# Mutating a minibinder against holo-[acyl-carrier-protein] synthase

The starting design is a 78-residue helical minibinder that lays its second and third helices against the target, bacterial holo-[acyl-carrier-protein] synthase.

Target sequence: MVRGSGIDIVEIKKLDRAVKRWGDVFLKRVYTAKELAYSRSKRHPLQHLAARFAAKEAIFKALGNSPKLNFRDIEIINDVNGRPFCRIKNRKTSIALSLSHTDHYAVASAIL

Starting design: SEREREVRRQVERIRERLERALSGYDDEEKVRRVISYLLNFAEEALSDGLEFETTLDMAYDLVAFRFPDFDADEAIRQ

On binder helix 2, Y37 and F41 rest against target F71, while E43, E44 and D48 pair with target K68, R72 and R29, respectively. On helix 3, M58, L62 and F65 cover a hydrophobic patch that includes target W22, F26 and F53. Binder D61 forms salt bridges with target R17 and R21, and binder R66 with target D8 and E57.

All structures and outcomes here come from computation, not experiment.

## L62A/A64K

Problem: Is L62A/A64K predicted to enhance affinity, reduce it, or be neutral?

Solution: It is predicted to reduce affinity. In helix 3, L62 reaches target F26, F53 and F71, whereas alanine holds none of them. K64 loses alanine's backbone hydrogen bond to target K14. Lost hydrophobic packing is a likely cost, though either mutation could contribute. The starting design remains the best so far.

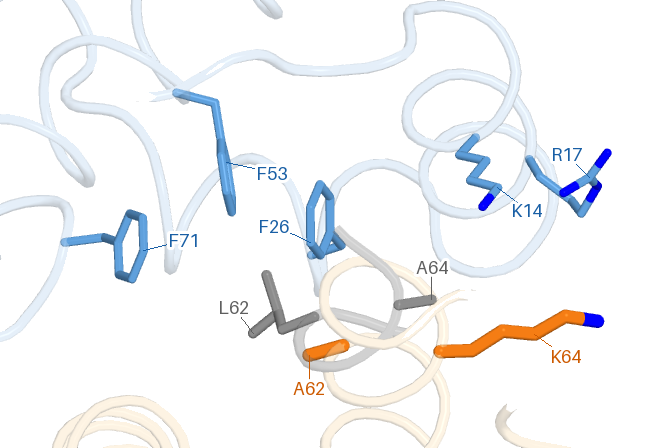
L62A/A64K near target K14, F26, F53 and F71, with old side chains gray, new ones orange and target residues blue. Throughout, dashed lines are the polar contacts of just the one model drawn; the text counts only contacts that most of the models share.

## A64L

Problem: Does A64L improve or worsen predicted binding?

Solution: It worsens predicted binding. Leucine touches target R17, but the backbone hydrogen bonds from binder positions 64 and 68 to target K14 disappear, as does the salt bridge from binder D73 to target R21. The new contact apparently fails to repay these losses.

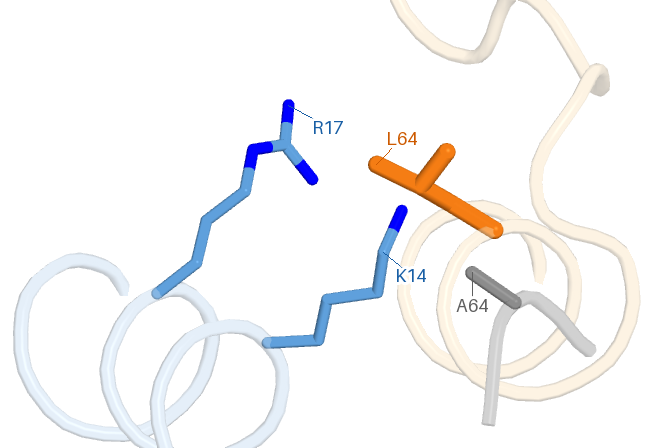
A64L beside target K14 and R17.

## F41A/F67W

Problem: Would F41A/F67W be expected to outcompete the best design so far?

Solution: No, it would plausibly lose. Alanine keeps the backbone hydrogen bond to target N70 but gives up F41's packing against target R29 and F71. In the binder's loop, F67 only grazes target K14, and tryptophan finds no lasting contact, so nothing there replaces the missing ring.

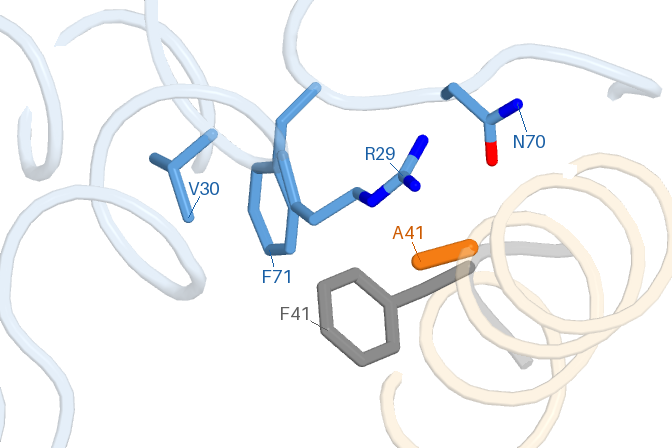
F41A with target R29, V30, N70 and F71.

## L38I/T54S

Problem: Before ordering L38I/T54S, should we expect better or worse binding?

Solution: Worse; predicted binding drops. Neither residue at binder position 38 steadily touches the target, and serine meets target W22 as threonine does. Binder F41 and A64 lose backbone hydrogen bonds, but the contacts at the mutated sites leave the result unexplained.

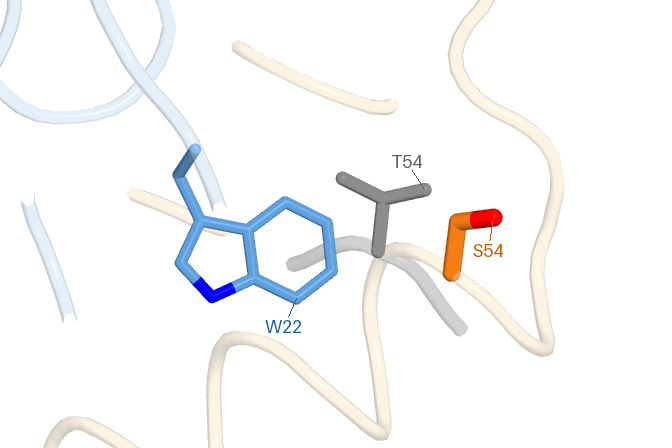
T54S next to target W22.

## F41L

Problem: How should we classify the predicted effect of F41L on affinity?

Solution: Neutral. Leucine still lies against target R29 and F71, although the backbone hydrogen bond to target N70 goes. This suggests that a sizeable nonpolar side chain is enough here, aromatic or not. The best design so far keeps F41.

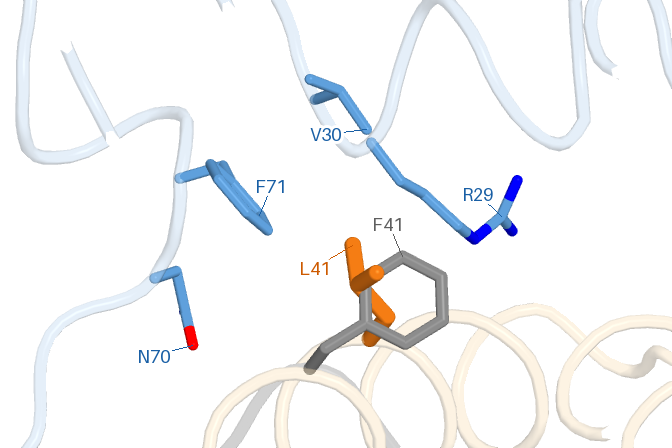
F41L among target R29, V30, N70 and F71.

## F41H/D73Q

Problem: Does the model show F41H/D73Q helping or hurting binding?

Solution: Hurting it. Histidine keeps contact with target F71 and hydrogen-bonds to its backbone, but leaves target R29. In helix 4, uncharged glutamine gives up D73's salt bridges to target R17 and R21. Either the more polar ring or the missing charge could be responsible.

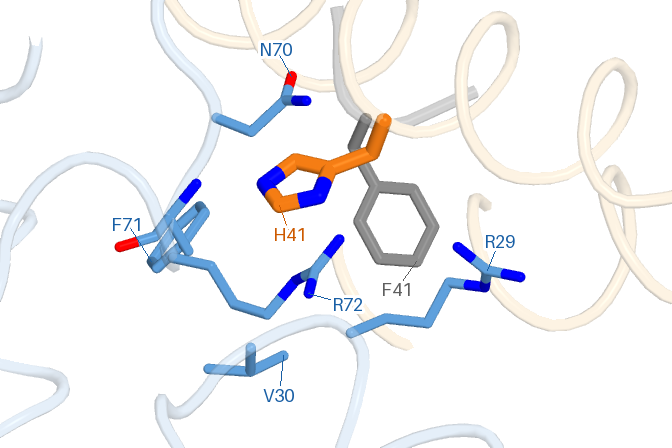
F41H with target R29, N70, F71 and R72.

## L50W/A64Y

Problem: Is L50W/A64Y predicted to beat the best design so far for the target?

Solution: Plausibly not; they look evenly matched. In the binder's loop, W50 adds target W22 to leucine's contact with V25. Y64 keeps the backbone hydrogen bond and leans on target K14 and R17. Meanwhile, binder Y37 and N40 lose contacts, perhaps cancelling the gains. Neither mutation is kept.

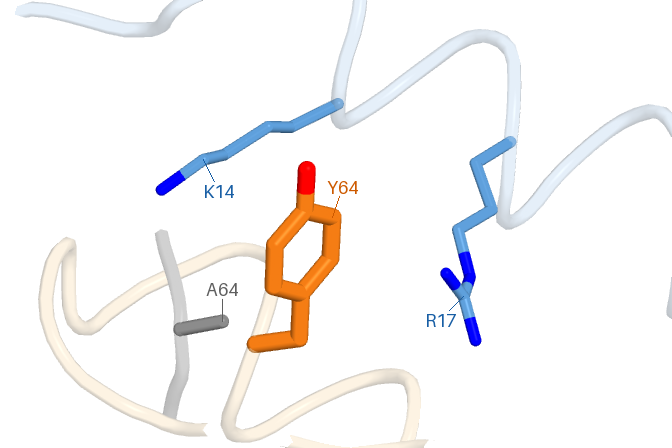
A64Y beside target K14 and R17.

## R33Y/L62I

Problem: If we order R33Y/L62I, is it expected to bind better or worse?

Solution: Better; predicted binding improves, and both mutations carry forward. Tyrosine in helix 2 touches target K61 as arginine does, without placing one positive charge near another. I62 holds target F26 and F71 but loses F53, while binder F65 gains target A18. Relief of repulsion is conceivable, but neither mutation can be credited alone.

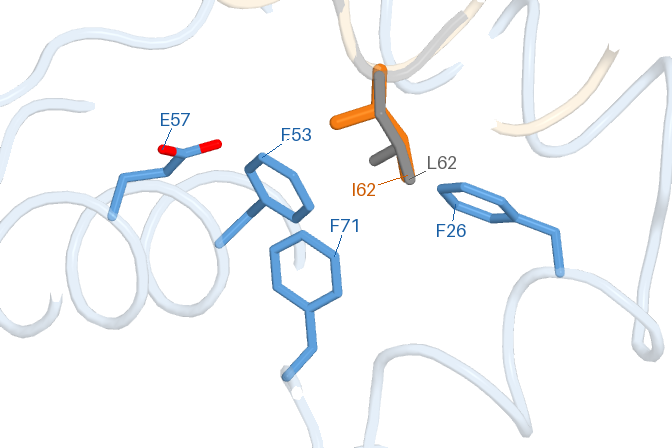
L62I with target F26, F53, E57 and F71.

## D48N/F67M

Problem: Would you class D48N/F67M as enhancing, reducing or neutral in predicted affinity?

Solution: Neutral, so it is set aside. Asparagine loses D48's salt bridge and only brushes target R29. Methionine, like F67, scarcely reaches target K14. That salt bridge may be dispensable, or a new backbone hydrogen bond between binder F65 and target E11 may compensate.

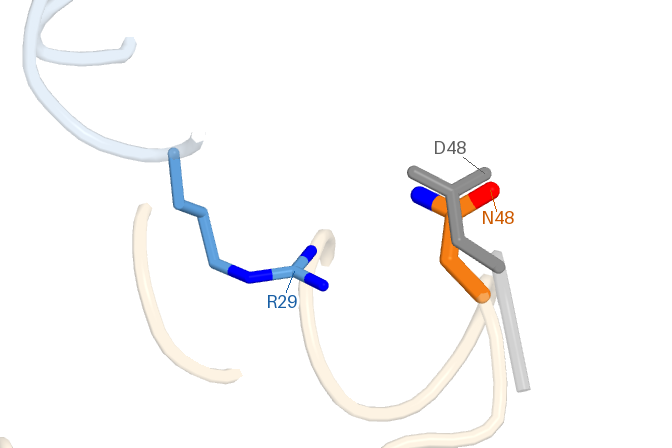
D48N next to target R29.

## T54I/R66Y

Problem: Can you tell whether T54I/R66Y improves or worsens modelled binding?

Solution: It worsens it. Isoleucine preserves the contact with target W22. Tyrosine, in helix 3, hydrogen-bonds to target E57 but cannot reproduce R66's salt bridges to target D8 and E57. Those acids probably favor a positive partner, even with target K61 nearby, though T54I may also contribute.

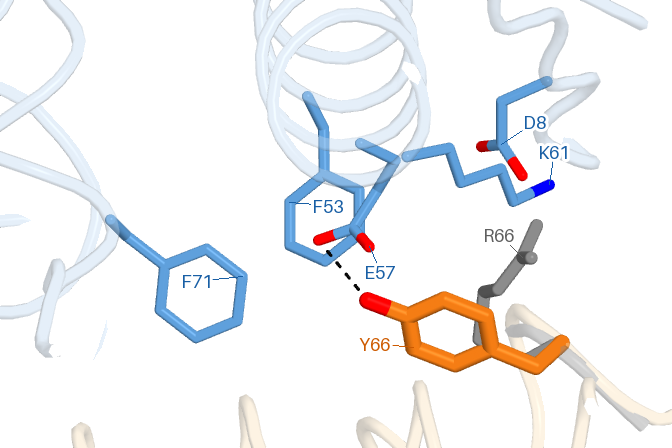
R66Y with target D8, F53, E57 and K61.

## E43I/D61W

Problem: Would E43I/D61W win a predicted contest with the best design so far?

Solution: No, it would plausibly lose. Isoleucine drops E43's salt bridge to target K68. Tryptophan lies against target R17 and W22, but sacrifices D61's salt bridge to target R21 and hydrogen bond to W22. Binder D73 also lets go of R21. Added bulk seems a poor substitute for these polar pairings.

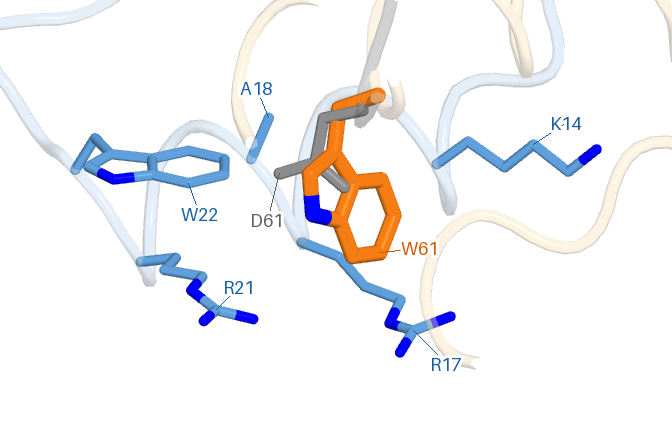
D61W among target R17, A18, R21 and W22.

## F65M

Problem: We are considering ordering F65M. Is its predicted binding better or worse?

Solution: Better, making it the best design so far. In helix 3, methionine retains phenylalanine's contacts with target K14, L15, F26 and F53 and drops the one with A18. No new contact explains the gain, but a flexible chain may fit this largely hydrophobic site more comfortably than a rigid ring.

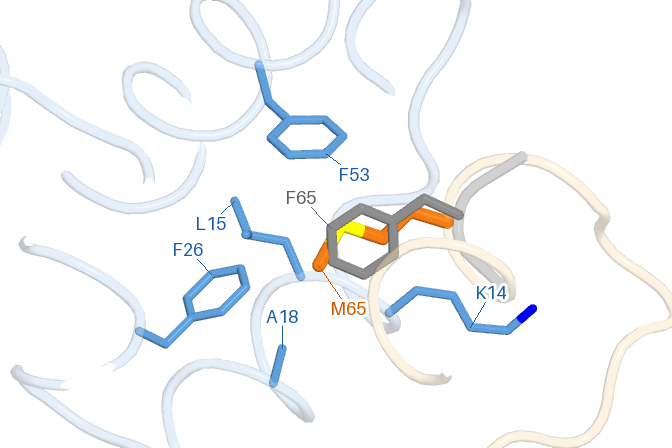
F65M with target K14, L15, A18, F26 and F53.

## E44G/A64R

Problem: Is the expected affinity of E44G/A64R enhanced, reduced or unchanged?

Solution: Reduced. E44 now forms salt bridges with target R29 and R72 and a hydrogen bond with N70. Glycine loses all of these and tends to destabilize helices. R64 touches target K14 and R17 but brings positive charge close to R17. Both mutations plausibly suit this basic surface poorly.

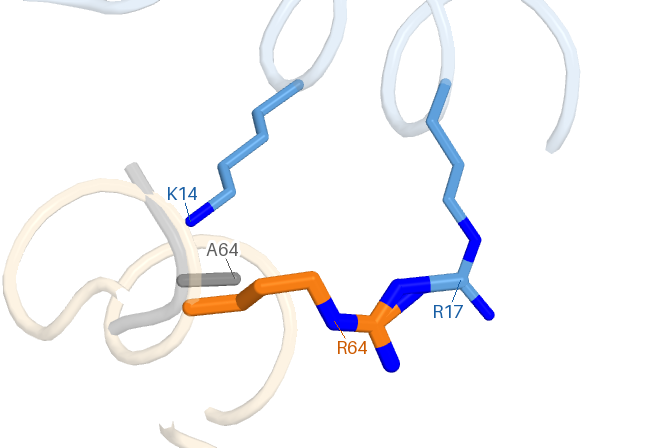
A64R beside target K14 and R17.

## E43D

Problem: Does E43D strengthen or weaken predicted binding?

Solution: Neither; it looks neutral. The shorter acid loses the salt bridge to target K68 and makes no other lasting contact. That pairing evidently contributes little in the model. E43 stays.

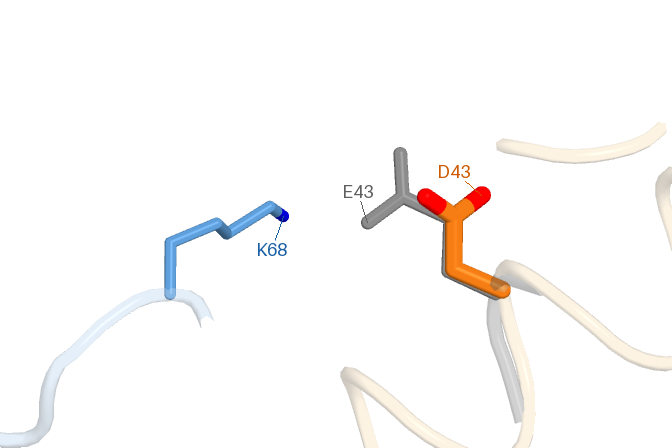
E43D near target K68.

## I62L

Problem: Would the reversion I62L be expected to outcompete the best design so far?

Solution: Plausibly not; the two look level, and I62 stays. In this comparison, both isomers contact target F26, F53 and F71. This aromatic pocket appears to accept either shape, which cautions against attributing the earlier R33Y/L62I gain to isoleucine.

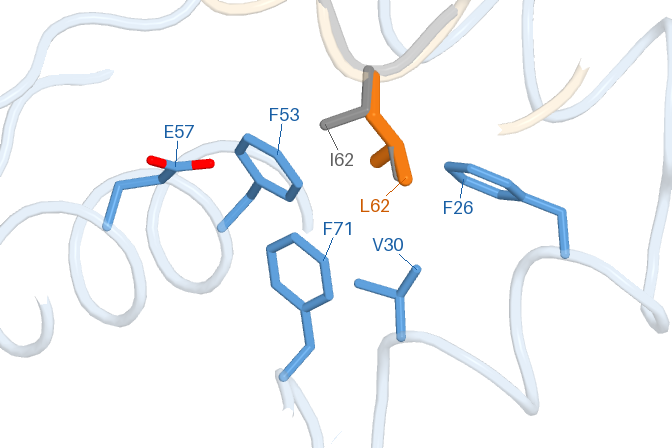
I62L with target F26, F53 and F71.

## F41Y/I62V

Problem: Should someone ordering F41Y/I62V expect tighter or weaker binding?

Solution: Weaker, by prediction. Tyrosine keeps target R29 and gains a backbone hydrogen bond to N70, but loses F71. Valine, one carbon shorter than isoleucine, only skims target F26, F53 and F71. Together they loosen the packing around F71, a likely reason for the drop.

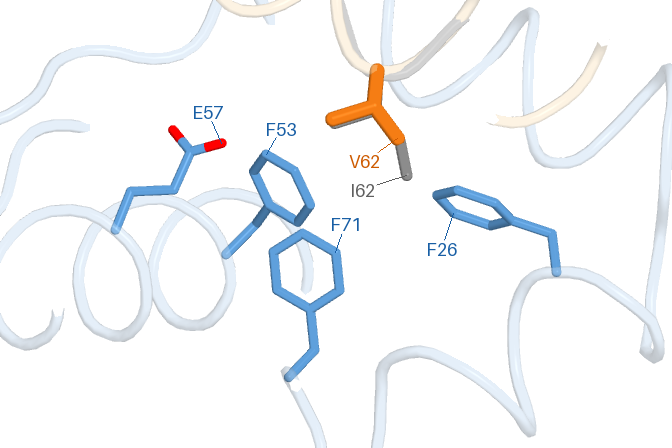
I62V with target F26, F53, E57 and F71.

## Y33R/E53R

Problem: Which class fits the predicted affinity of Y33R/E53R: enhancing, reducing or neutral?

Solution: Enhancing, and both mutations carry forward. R33 touches target F60 and K61 as tyrosine does, and restores the like-charge pairing with K61. Binder position 53, in helix 3, has no steady target contact before or after. The contacts do not explain this gain, and they leave charge relief a doubtful explanation for R33Y/L62I.

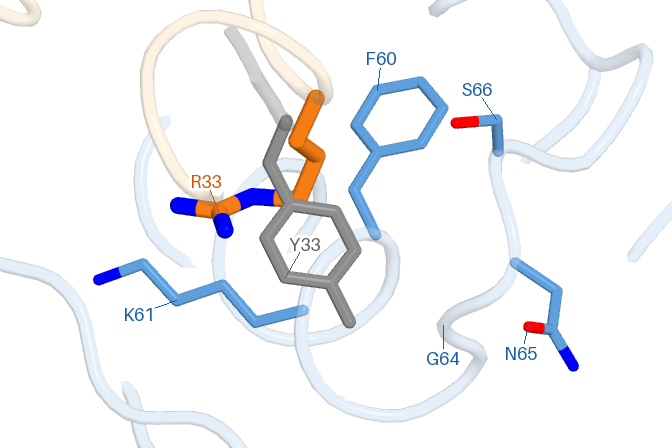
Y33R near target F60 and K61.

## N40L/E44D

Problem: Is N40L/E44D predicted to improve binding or worsen it?

Solution: Neither; it looks neutral and is not kept. In helix 2, leucine trades N40's hydrogen bonds to the backbone of target P67 and L69 for packing on K68 and L69. Aspartate preserves both of E44's salt bridges, to target R29 and R72, suggesting that charge matters more than length here.

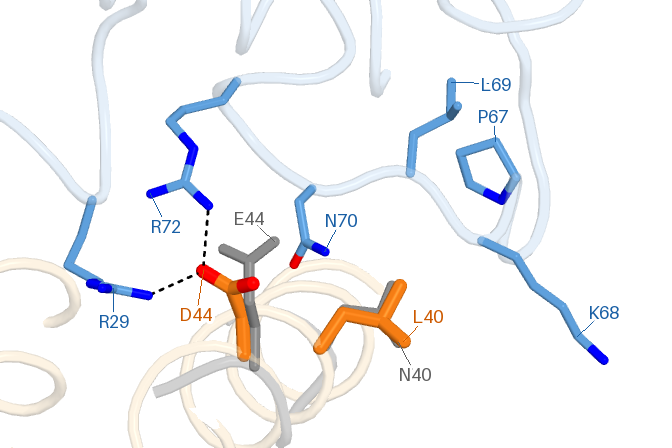
N40L/E44D with target R29, K68, L69 and R72.

## I62F/R66H

Problem: Would I62F/R66H be predicted to outcompete the best design so far?

Solution: No, it would plausibly lose by a wide margin. F62 adds target V30 and F53 to isoleucine's contacts, but binder F41 loses target F71, perhaps through crowding. Histidine hydrogen-bonds to target E57 yet forfeits R66's salt bridges to D8 and E57, as tyrosine does. The two effects cannot be separated.

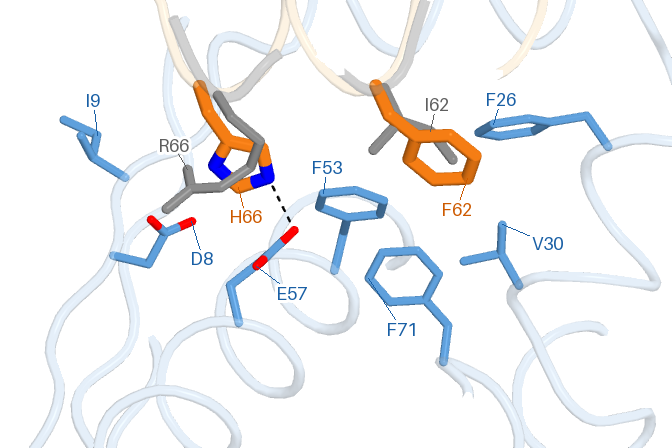
I62F/R66H with target D8, F26, V30, F53, E57 and F71.

## What the target favors

The best design overall carries E53R/L62I/F65M, with position 33 back to arginine. Its predicted binding is far better than that of the starting design, and its modelled interface is confident.

Final design: SEREREVRRQVERIRERLERALSGYDDEEKVRRVISYLLNFAEEALSDGLEFRTTLDMAYDIVAMRFPDFDADEAIRQ

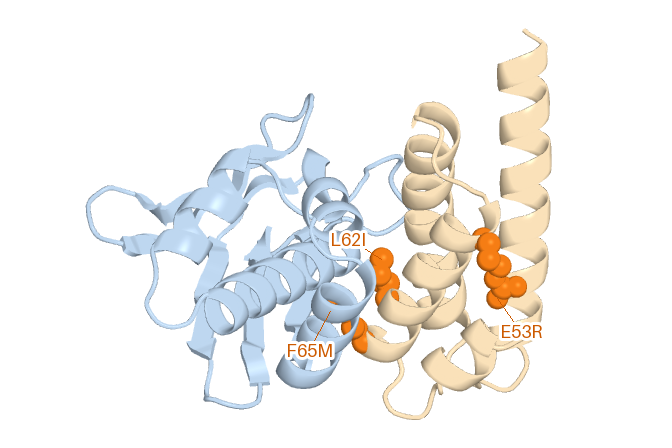
The final complex, with the target pale blue, the binder pale orange and side chains that differ from the start as orange spheres.

The predictions favor a closely fitted hydrophobic center over target F26, F53 and F71. That means phenylalanine or leucine at binder position 41, isoleucine or leucine at 62, and methionine over phenylalanine at 65. Binder Y37 and M58 also pack here, though neither is varied.

Around that center, they favor complementary charges: binder R66 for target D8 and E57, an acid at 44 for target R29 and R72, and D61 and D73 for target R21. The salt bridges from binder E43 and D48 look less important. Binder R33 and R53 are favored together, for reasons the contacts do not reveal.

The predictions discourage leucine or a positive charge at binder position 64, alanine or a polar ring at 41, smaller or aromatic side chains at 62, and loss of the charges at 44, 61, 66 and 73. Apart from A64L, these warnings come from paired mutations, so each is an inference.